# Antibody Fv design against a ricin B lectin domain

The target was a ricin B lectin domain-containing protein from Pasteurellaceae.

Target sequence, possibly a single domain of the protein: MIAYRCHGKANQRFEFVNSQIKVNGQCLDVGGERQNDGAKVITYRCHGGENQQWFRDGQQIRSSMSGKCLDIGKQGNKLAIYQCDGSRGQQFFY

Starting Fv, numbered sequentially along each chain: VH: EVKLEESGGGLVQPGGSMKLSCAASGFTFSSFNMNWVRQSPEKGLEWVAEILSKANDSAIYYAESVKERFTILRDDSKSSVYLQMNSLRAEDTGIYYCSRPPIRRRDNPDLNTDVWGAGTTVTVSS VL: DIQMTQSPTSLSASVGETVTITCRTSENADYELTWYQQKQGKSPQVLVYNADRLADGVPSRFSGSGSGTQYSLKINSLQPEDFGTYYCQHLGATSSTFGGGTKLEIK

Predicted complex (target, then binder):
Amino acid sequence: MIAYRCHGKANQRFEFVNSQIKVNGQCLDVGGERQNDGAKVITYRCHGGENQQWFRDGQQIRSSMSGKCLDIGKQGNKLAIYQCDGSRGQQFFY
Amino acid sequence: EVKLEESGGGLVQPGGSMKLSCAASGFTFSSFNMNWVRQSPEKGLEWVAEILSKANDSAIYYAESVKERFTILRDDSKSSVYLQMNSLRAEDTGIYYCSRPPIRRRDNPDLNTDVWGAGTTVTVSS
Amino acid sequence: DIQMTQSPTSLSASVGETVTITCRTSENADYELTWYQQKQGKSPQVLVYNADRLADGVPSRFSGSGSGTQYSLKINSLQPEDFGTYYCQHLGATSSTFGGGTKLEIK
């Protein structure tokens, strides 16, 4: 199963595997296990820690660690977590 | 008891080969990533390689200094990780540790600890 | 790979003193920094992970701090068991790098 950004600026192929989101064989990771709004989301070697665990909530992708939403847009083209606000940058389609 | 035990070290000539083994016990080995880390007086600690858990397709990462010469392998049925070292150089001399990095999760805090073996010594000398 | 500069290389201190060890990184480490203690003849043990989070069982006199390219380990009120070698480590996305180590000796 693959999640994409739908707003057309850049497409990324996401693969949900065992609550991980894989991109080119690496995992989406909340850097440094930070939980604040604006905390960076990076690709990182997979390890199964809570900062690499995600769940889908409708069209939102939420961190299991903080409950915050994966966001593209509030930091330009960089992925981050933010409080879920329903904005277009927090909606992912597959 | 969670335990890691390295073996296979010894004296080897430059250009030679050696295989290190690390036997694990007391935990579900296939669920963990495994590392090799070496230590010398000149460089201190130096990360060598990591092999990821079975769930992450046992993906492999190497330090640039050992890439193309070393091969990390795991055998989940024997709860073991190996390091095949080829084309050995004097700068590969050191104590080689295997380690189990933590999986930091709130739902299982027993996974939050790193585990290290006592190390096995490799000496590359003529 | 990120370059790590750990300072000082060695440090002499007395029981009861407070010491600080510093690790500088060549690029932003984003809190992906771990501190280890290694006593002579033993394998390393984690003290602090993610820059500022104390590992279970580590005394509260240890603390980590920092961001960006500079991180520190502070040891308040040194005890006899605190002497040994300390390493920082950056845990990068596909690799990791240790600092050169700091040997902490009794004065």

All structures and binding effects here were model predictions, and experiments might show something different.

## CDR-L1 and the heavy-chain loops

Trial 1 made light E32→R in CDR-L1, and predicted affinity increased. The glutamate had hydrogen-bonded to the backbone of target G32, but lay close to the like charge of target D29. Arginine formed a salt bridge with D29 and rested against target G31, I42 and Y44. Elsewhere, the light A93 backbone gained hydrogen bonds to target Q26 and R45, while light D30 lost its salt bridge to target K40. Turning a repulsion into an attraction probably drove the gain, and this design became the current lead.

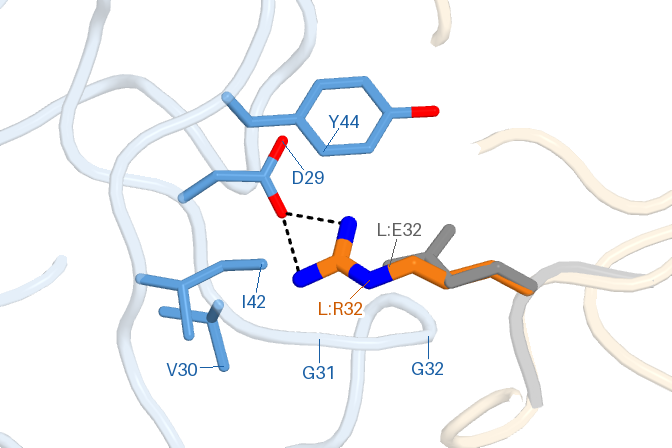
Light E32→R is shown with the old side chain in gray, the new one in orange, and target residues including D29, G31, I42 and Y44 in blue. Each close-up shows one of several predicted models, with close polar atoms joined by dashes; some don't hold up in repeat predictions, and the text doesn't count them.

In trial 2, heavy N33→W in CDR-H1 brought a large predicted loss. The asparagine had hydrogen-bonded to the backbone of target C46. The tryptophan variant could not be placed reliably, so its contacts were unknown. A bulky indole may not have fitted where a small amide had approached the target's main chain.

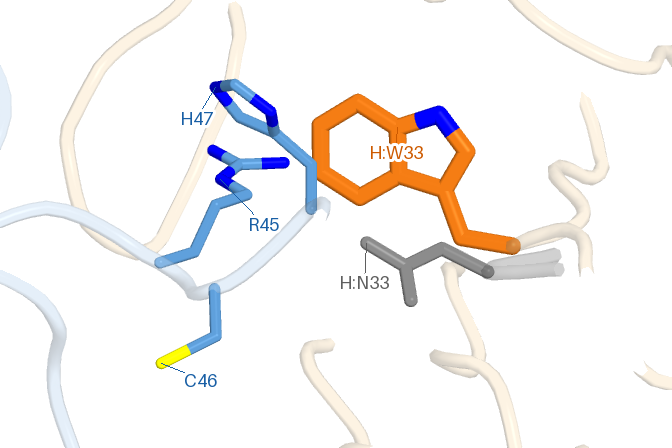
Heavy N33→W is shown with target R45, C46 and H47.

Trial 3, heavy I103→T in CDR-H3, scored below the current lead. Isoleucine had lain against target G48, whereas threonine only grazed target H47, G48 and G49. Heavy R105 lost its contacts with target G49 and Q53, and light A93 lost a backbone hydrogen bond to target R45, although light R53 gained a salt bridge to target E33. Glycines leave the main chain exposed, and the larger, nonpolar isoleucine probably covered that surface better and steadied the loop.

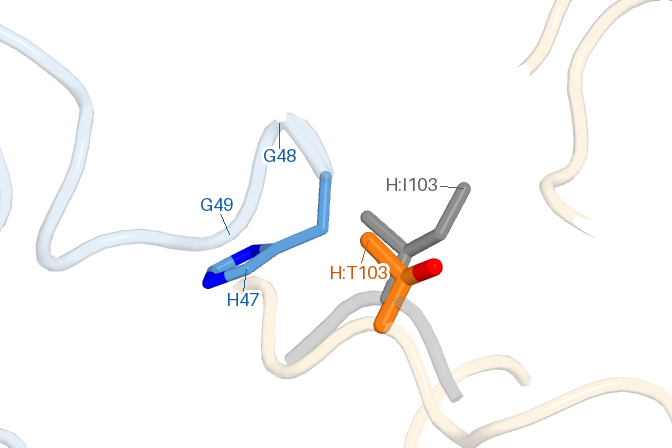
Heavy I103→T is shown beside target H47, G48 and G49.

Trial 4 made light R32→K, and predicted affinity decreased. Lysine kept the salt bridge to target D29 and the packing against target G31 and Y44, but lost contact with target I42. Positive charge was apparently only part of what arginine supplied, with its longer reach and flat guanidinium group also fitting the surface.

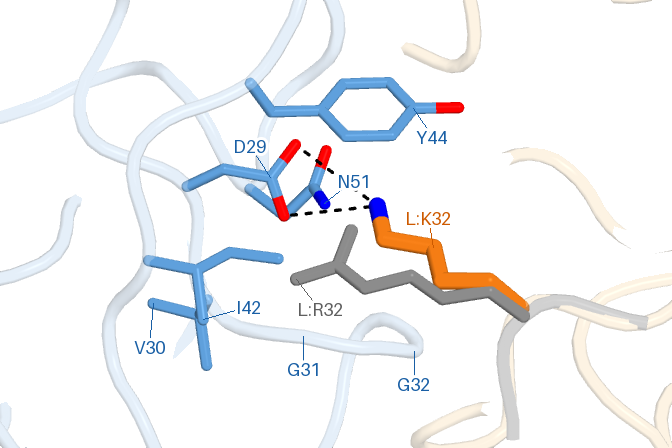
Light R32→K is shown among target residues including D29, G31, I42 and Y44.

Heavy N56→R in CDR-H2, trial 5, gave a far poorer predicted binder. In the current lead, the asparagine hydrogen-bonded to target K22 and sat against target C46. No dependable pose emerged for the variant. One possible explanation was that a long, positive side chain was both crowded here and repelled by K22.

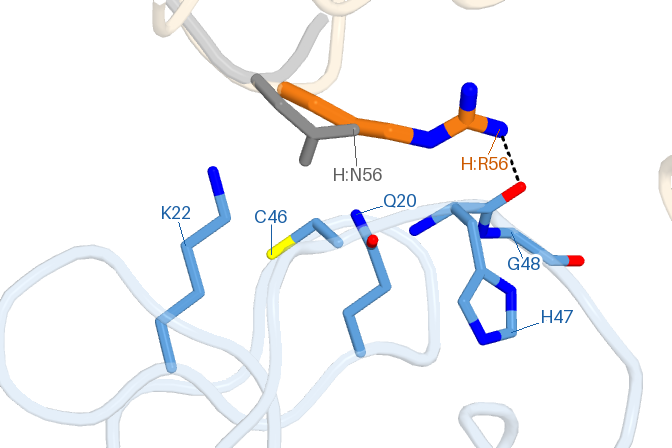
Heavy N56→R is shown with target Q20, K22, C46, H47 and G48.

## Along CDR-L3 and CDR-L1

Trial 6, light A93→G in CDR-L3, was predicted to be damaging. Glycine kept the hydrogen bond to target Q26 and the main-chain pairing with target R45, but lost a further hydrogen bond to R45 and the packing against target Y44. Alanine's methyl group probably mattered as a small nonpolar contact with the tyrosine, and glycine may also have loosened the loop.

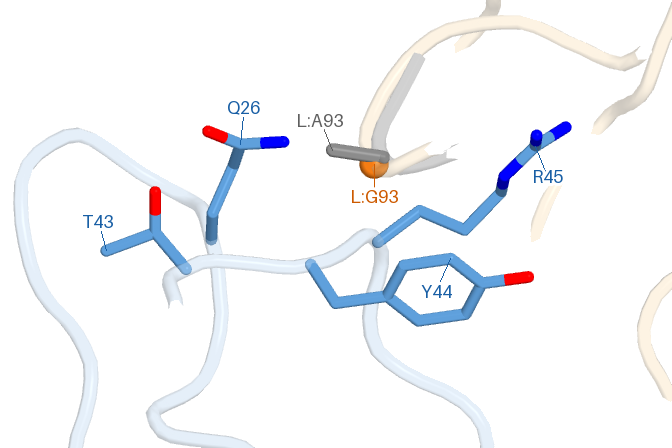
Light A93→G is shown with target Q26, T43, Y44 and R45.

With light Y31→D in CDR-L1, trial 7 produced a predicted loss. Tyrosine had leaned on target R34, and aspartate kept that contact while adding a salt bridge. Light R53 also gained hydrogen bonds to the backbone of target G32 and E33, and heavy R105 met target E50. However, light D52 lost its own salt bridge to R34, and light A93 lost backbone hydrogen bonds to target Q26 and R45. The new acid seemed to compete for an arginine that already had a partner.

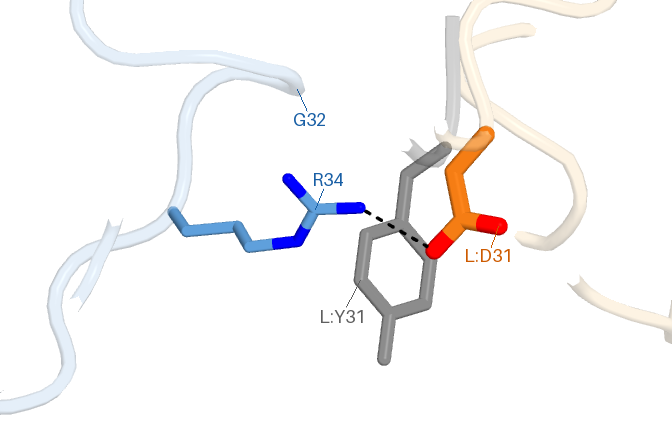
Light Y31→D is shown next to target G32 and R34.

Trial 8 introduced light D30→P in CDR-L1, and predicted affinity decreased sharply. Aspartate had only brushed target G31, G32 and K40, and proline held no stable contact. Light R32 lost its packing against target I42, while light Y31 gained contact with target G32. These small changes did not account for the size of the loss. Proline restricts the backbone and lacks an amide hydrogen, so it may have distorted the loop carrying light R32.

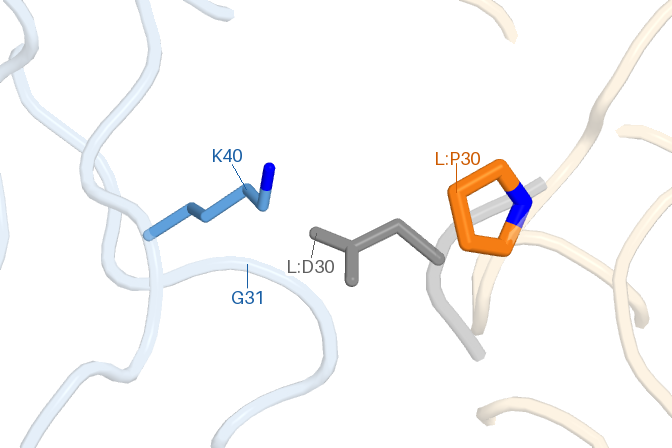
Light D30→P is shown with target G31 and K40.

Trial 9 tested light D30→Q, which scored below the current lead. Glutamine skimmed the same target residues as aspartate, plus I42, and light A93 lost a backbone hydrogen bond to target R45. The contacts explained little. Both replacements at this position removed a negative charge near target K40, so a loose electrostatic attraction may have been useful even without a salt bridge.

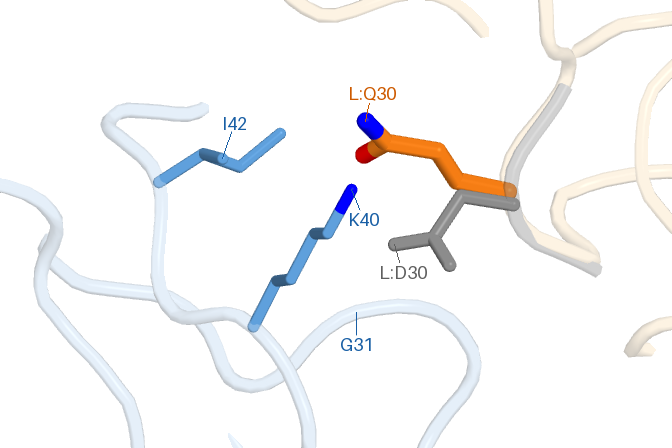
Light D30→Q is shown with target G31, K40 and I42.

In trial 10, light S96→K in CDR-L3 made a poorer predicted binder. Serine had been at the edge of contact with target R45, and lysine pressed against it, bringing like charges together. R45 lost its main-chain pairing with light A93 and its hydrogen bond to the light S95 backbone, while gaining a bond to the light T94 backbone and packing with heavy E50. Repulsion probably disturbed the network around this arginine.

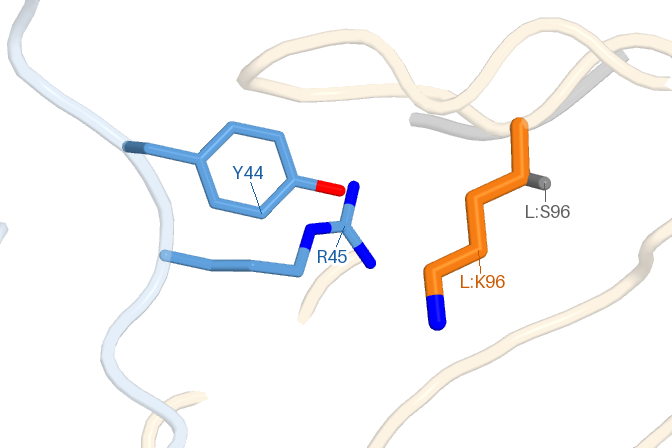
Light S96→K is shown beside target Y44 and R45.

## The target stretch from Y44 to C46

Trial 11, heavy L52→Q in CDR-H2, was predicted to be tolerated, with about the same result as the current lead. Like leucine, glutamine lay against target C46, and it added a hydrogen bond to that residue's backbone. Light A93 lost a backbone hydrogen bond to target R45. The changes may have cancelled, or the new bond may only have repaid the cost of removing water from the amide. The replacement was not kept.

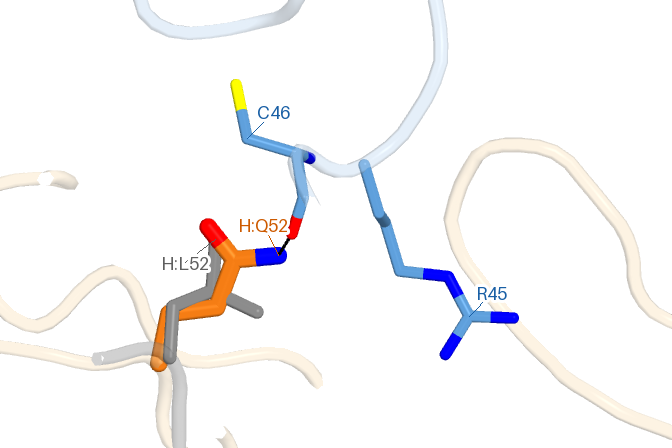
Heavy L52→Q is shown with target R45 and C46.

Trial 12, light L91→S in CDR-L3, was predicted to be advantageous. Both residues hydrogen-bonded to target Y44 through their backbone, and light A93 lost a backbone hydrogen bond to target R45, so the contacts did not explain the gain. A smaller, polar side chain may have let the loop sit more comfortably. The current lead now carried light E32→R/L91→S.

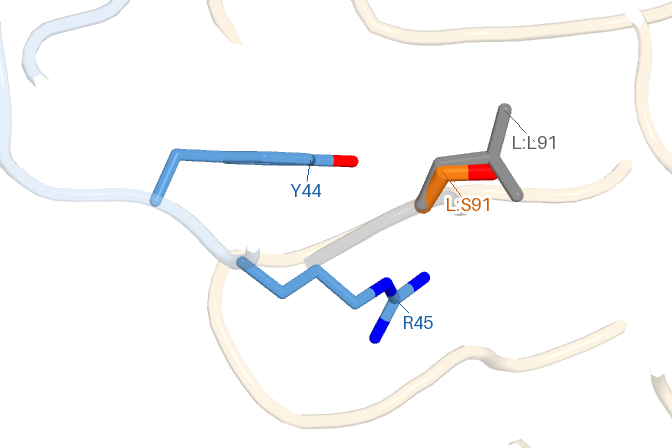
Light L91→S is shown with target Y44 and R45.

## Charges at target R34 and D29

Light D52→S in CDR-L2 gave a predicted loss in trial 13. Aspartate had formed a salt bridge with target R34, whereas serine made no lasting contact, and the light N50 backbone also lost its hydrogen bond to R34. Light R53 no longer lay near the like charge of R34, and backbone hydrogen bonds appeared from heavy A55 to target K22 and from light A93 to target R45, but these apparently did not compensate. Together with trial 7, this suggested that R34 was better paired with an acid at light position 52.

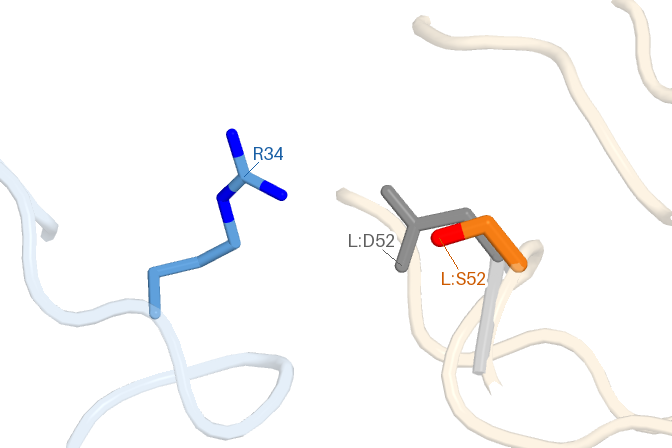
Light D52→S is shown with target R34.

Trial 14 repeated light R32→K, now alongside light S91, and predicted affinity decreased. Lysine retained the salt bridge to target D29 and the contact with target Y44, but no longer packed against target G31 or I42. Seeing the loss in both backgrounds strengthened the inference that arginine's shape mattered as well as its charge.

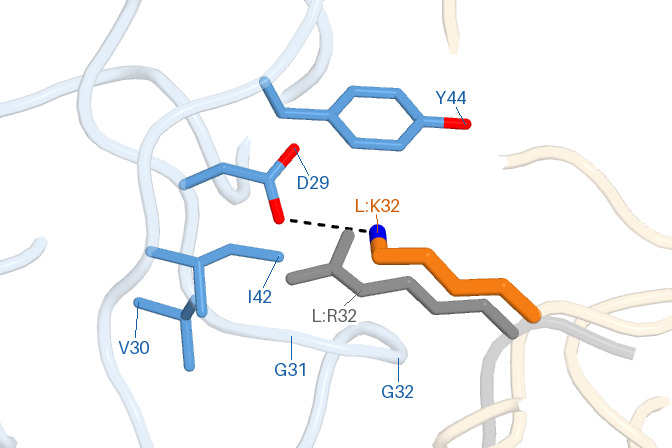
Light R32→K is shown with target D29, V30, G31, G32, I42 and Y44.

## CDR-H2 and CDR-L3 around target R45 and C46

In trial 15, heavy L52→A scored above the current lead. Leucine had rested on target C46, and alanine had no steady contact of its own. Its neighbours gained, however: the heavy A55 backbone hydrogen-bonded to target K22, and heavy N56 bonded to target Q20 and the backbone of C46. Removing bulk probably let CDR-H2 settle against the target, which would also fit the neutral result with glutamine, a residue close to leucine in size. The replacement was carried forward.

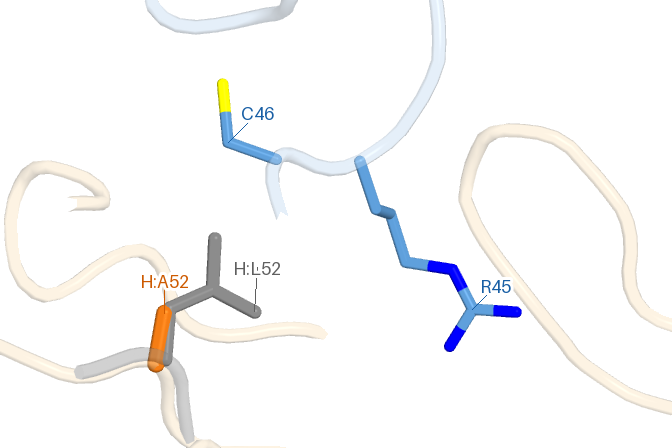
Heavy L52→A is shown beside target R45 and C46.

Trial 16 made light S96→D and left predicted affinity about unchanged. In the current lead, serine hydrogen-bonded to target R45, and aspartate turned this into a salt bridge. R45 already paired with heavy E50, so another acid may have added too little to outweigh its desolvation. Serine was retained.

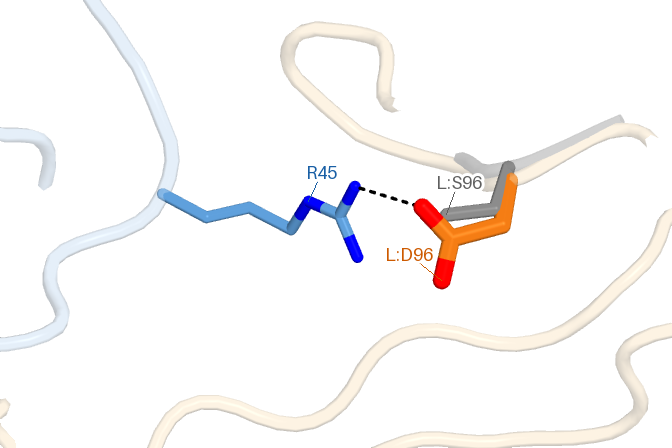
Light S96→D is shown with target R45.

## The whole interface

The best design came from trial 15 and combined light E32→R/L91→S with heavy L52→A. It was a far better predicted binder than the starting Fv, and its interface was modelled with moderate confidence.

Final Fv: VH: EVKLEESGGGLVQPGGSMKLSCAASGFTFSSFNMNWVRQSPEKGLEWVAEIASKANDSAIYYAESVKERFTILRDDSKSSVYLQMNSLRAEDTGIYYCSRPPIRRRDNPDLNTDVWGAGTTVTVSS VL: DIQMTQSPTSLSASVGETVTITCRTSENADYRLTWYQQKQGKSPQVLVYNADRLADGVPSRFSGSGSGTQYSLKINSLQPEDFGTYYCQHSGATSSTFGGGTKLEIK

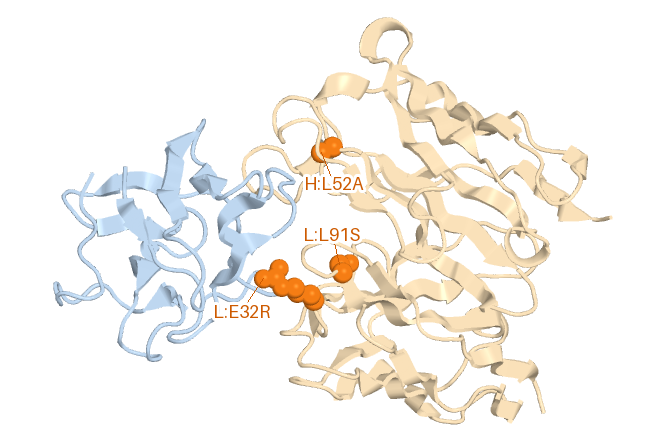
The whole final complex is shown with the target in pale blue, the binder in pale orange, and the side chains that differ from the start as orange spheres.

On the light chain, the predictions favored well-placed complementary charges. Light R32 paired with target D29 and covered target G31, I42 and Y44 more fully than lysine did. Target R34 was best served by an acid at light 52 with tyrosine at light 31, and aspartate was preferred at light 30. CDR-L3 held target Y44 and R45 largely through its backbone and suited small side chains: serine at light 91, alanine at light 93, and serine or aspartate at light 96.

On the heavy chain, they favored compact asparagines at 33 and 56 for the backbone of target C46, a small residue at 52, and nonpolar isoleucine at 103 against target G48. Salt bridges from heavy E50, D57 and R106 to target R45, K22 and E50, respectively, appeared in both the starting and final models, but those positions were not varied.

The predictions disfavored an acid at light 32, a positive charge at light 96, and bulky replacements at heavy 33 or 56. They also went against proline at light 30, trimming the nonpolar contacts at light 93 or heavy 103, and adding a salt bridge at the expense of an existing one.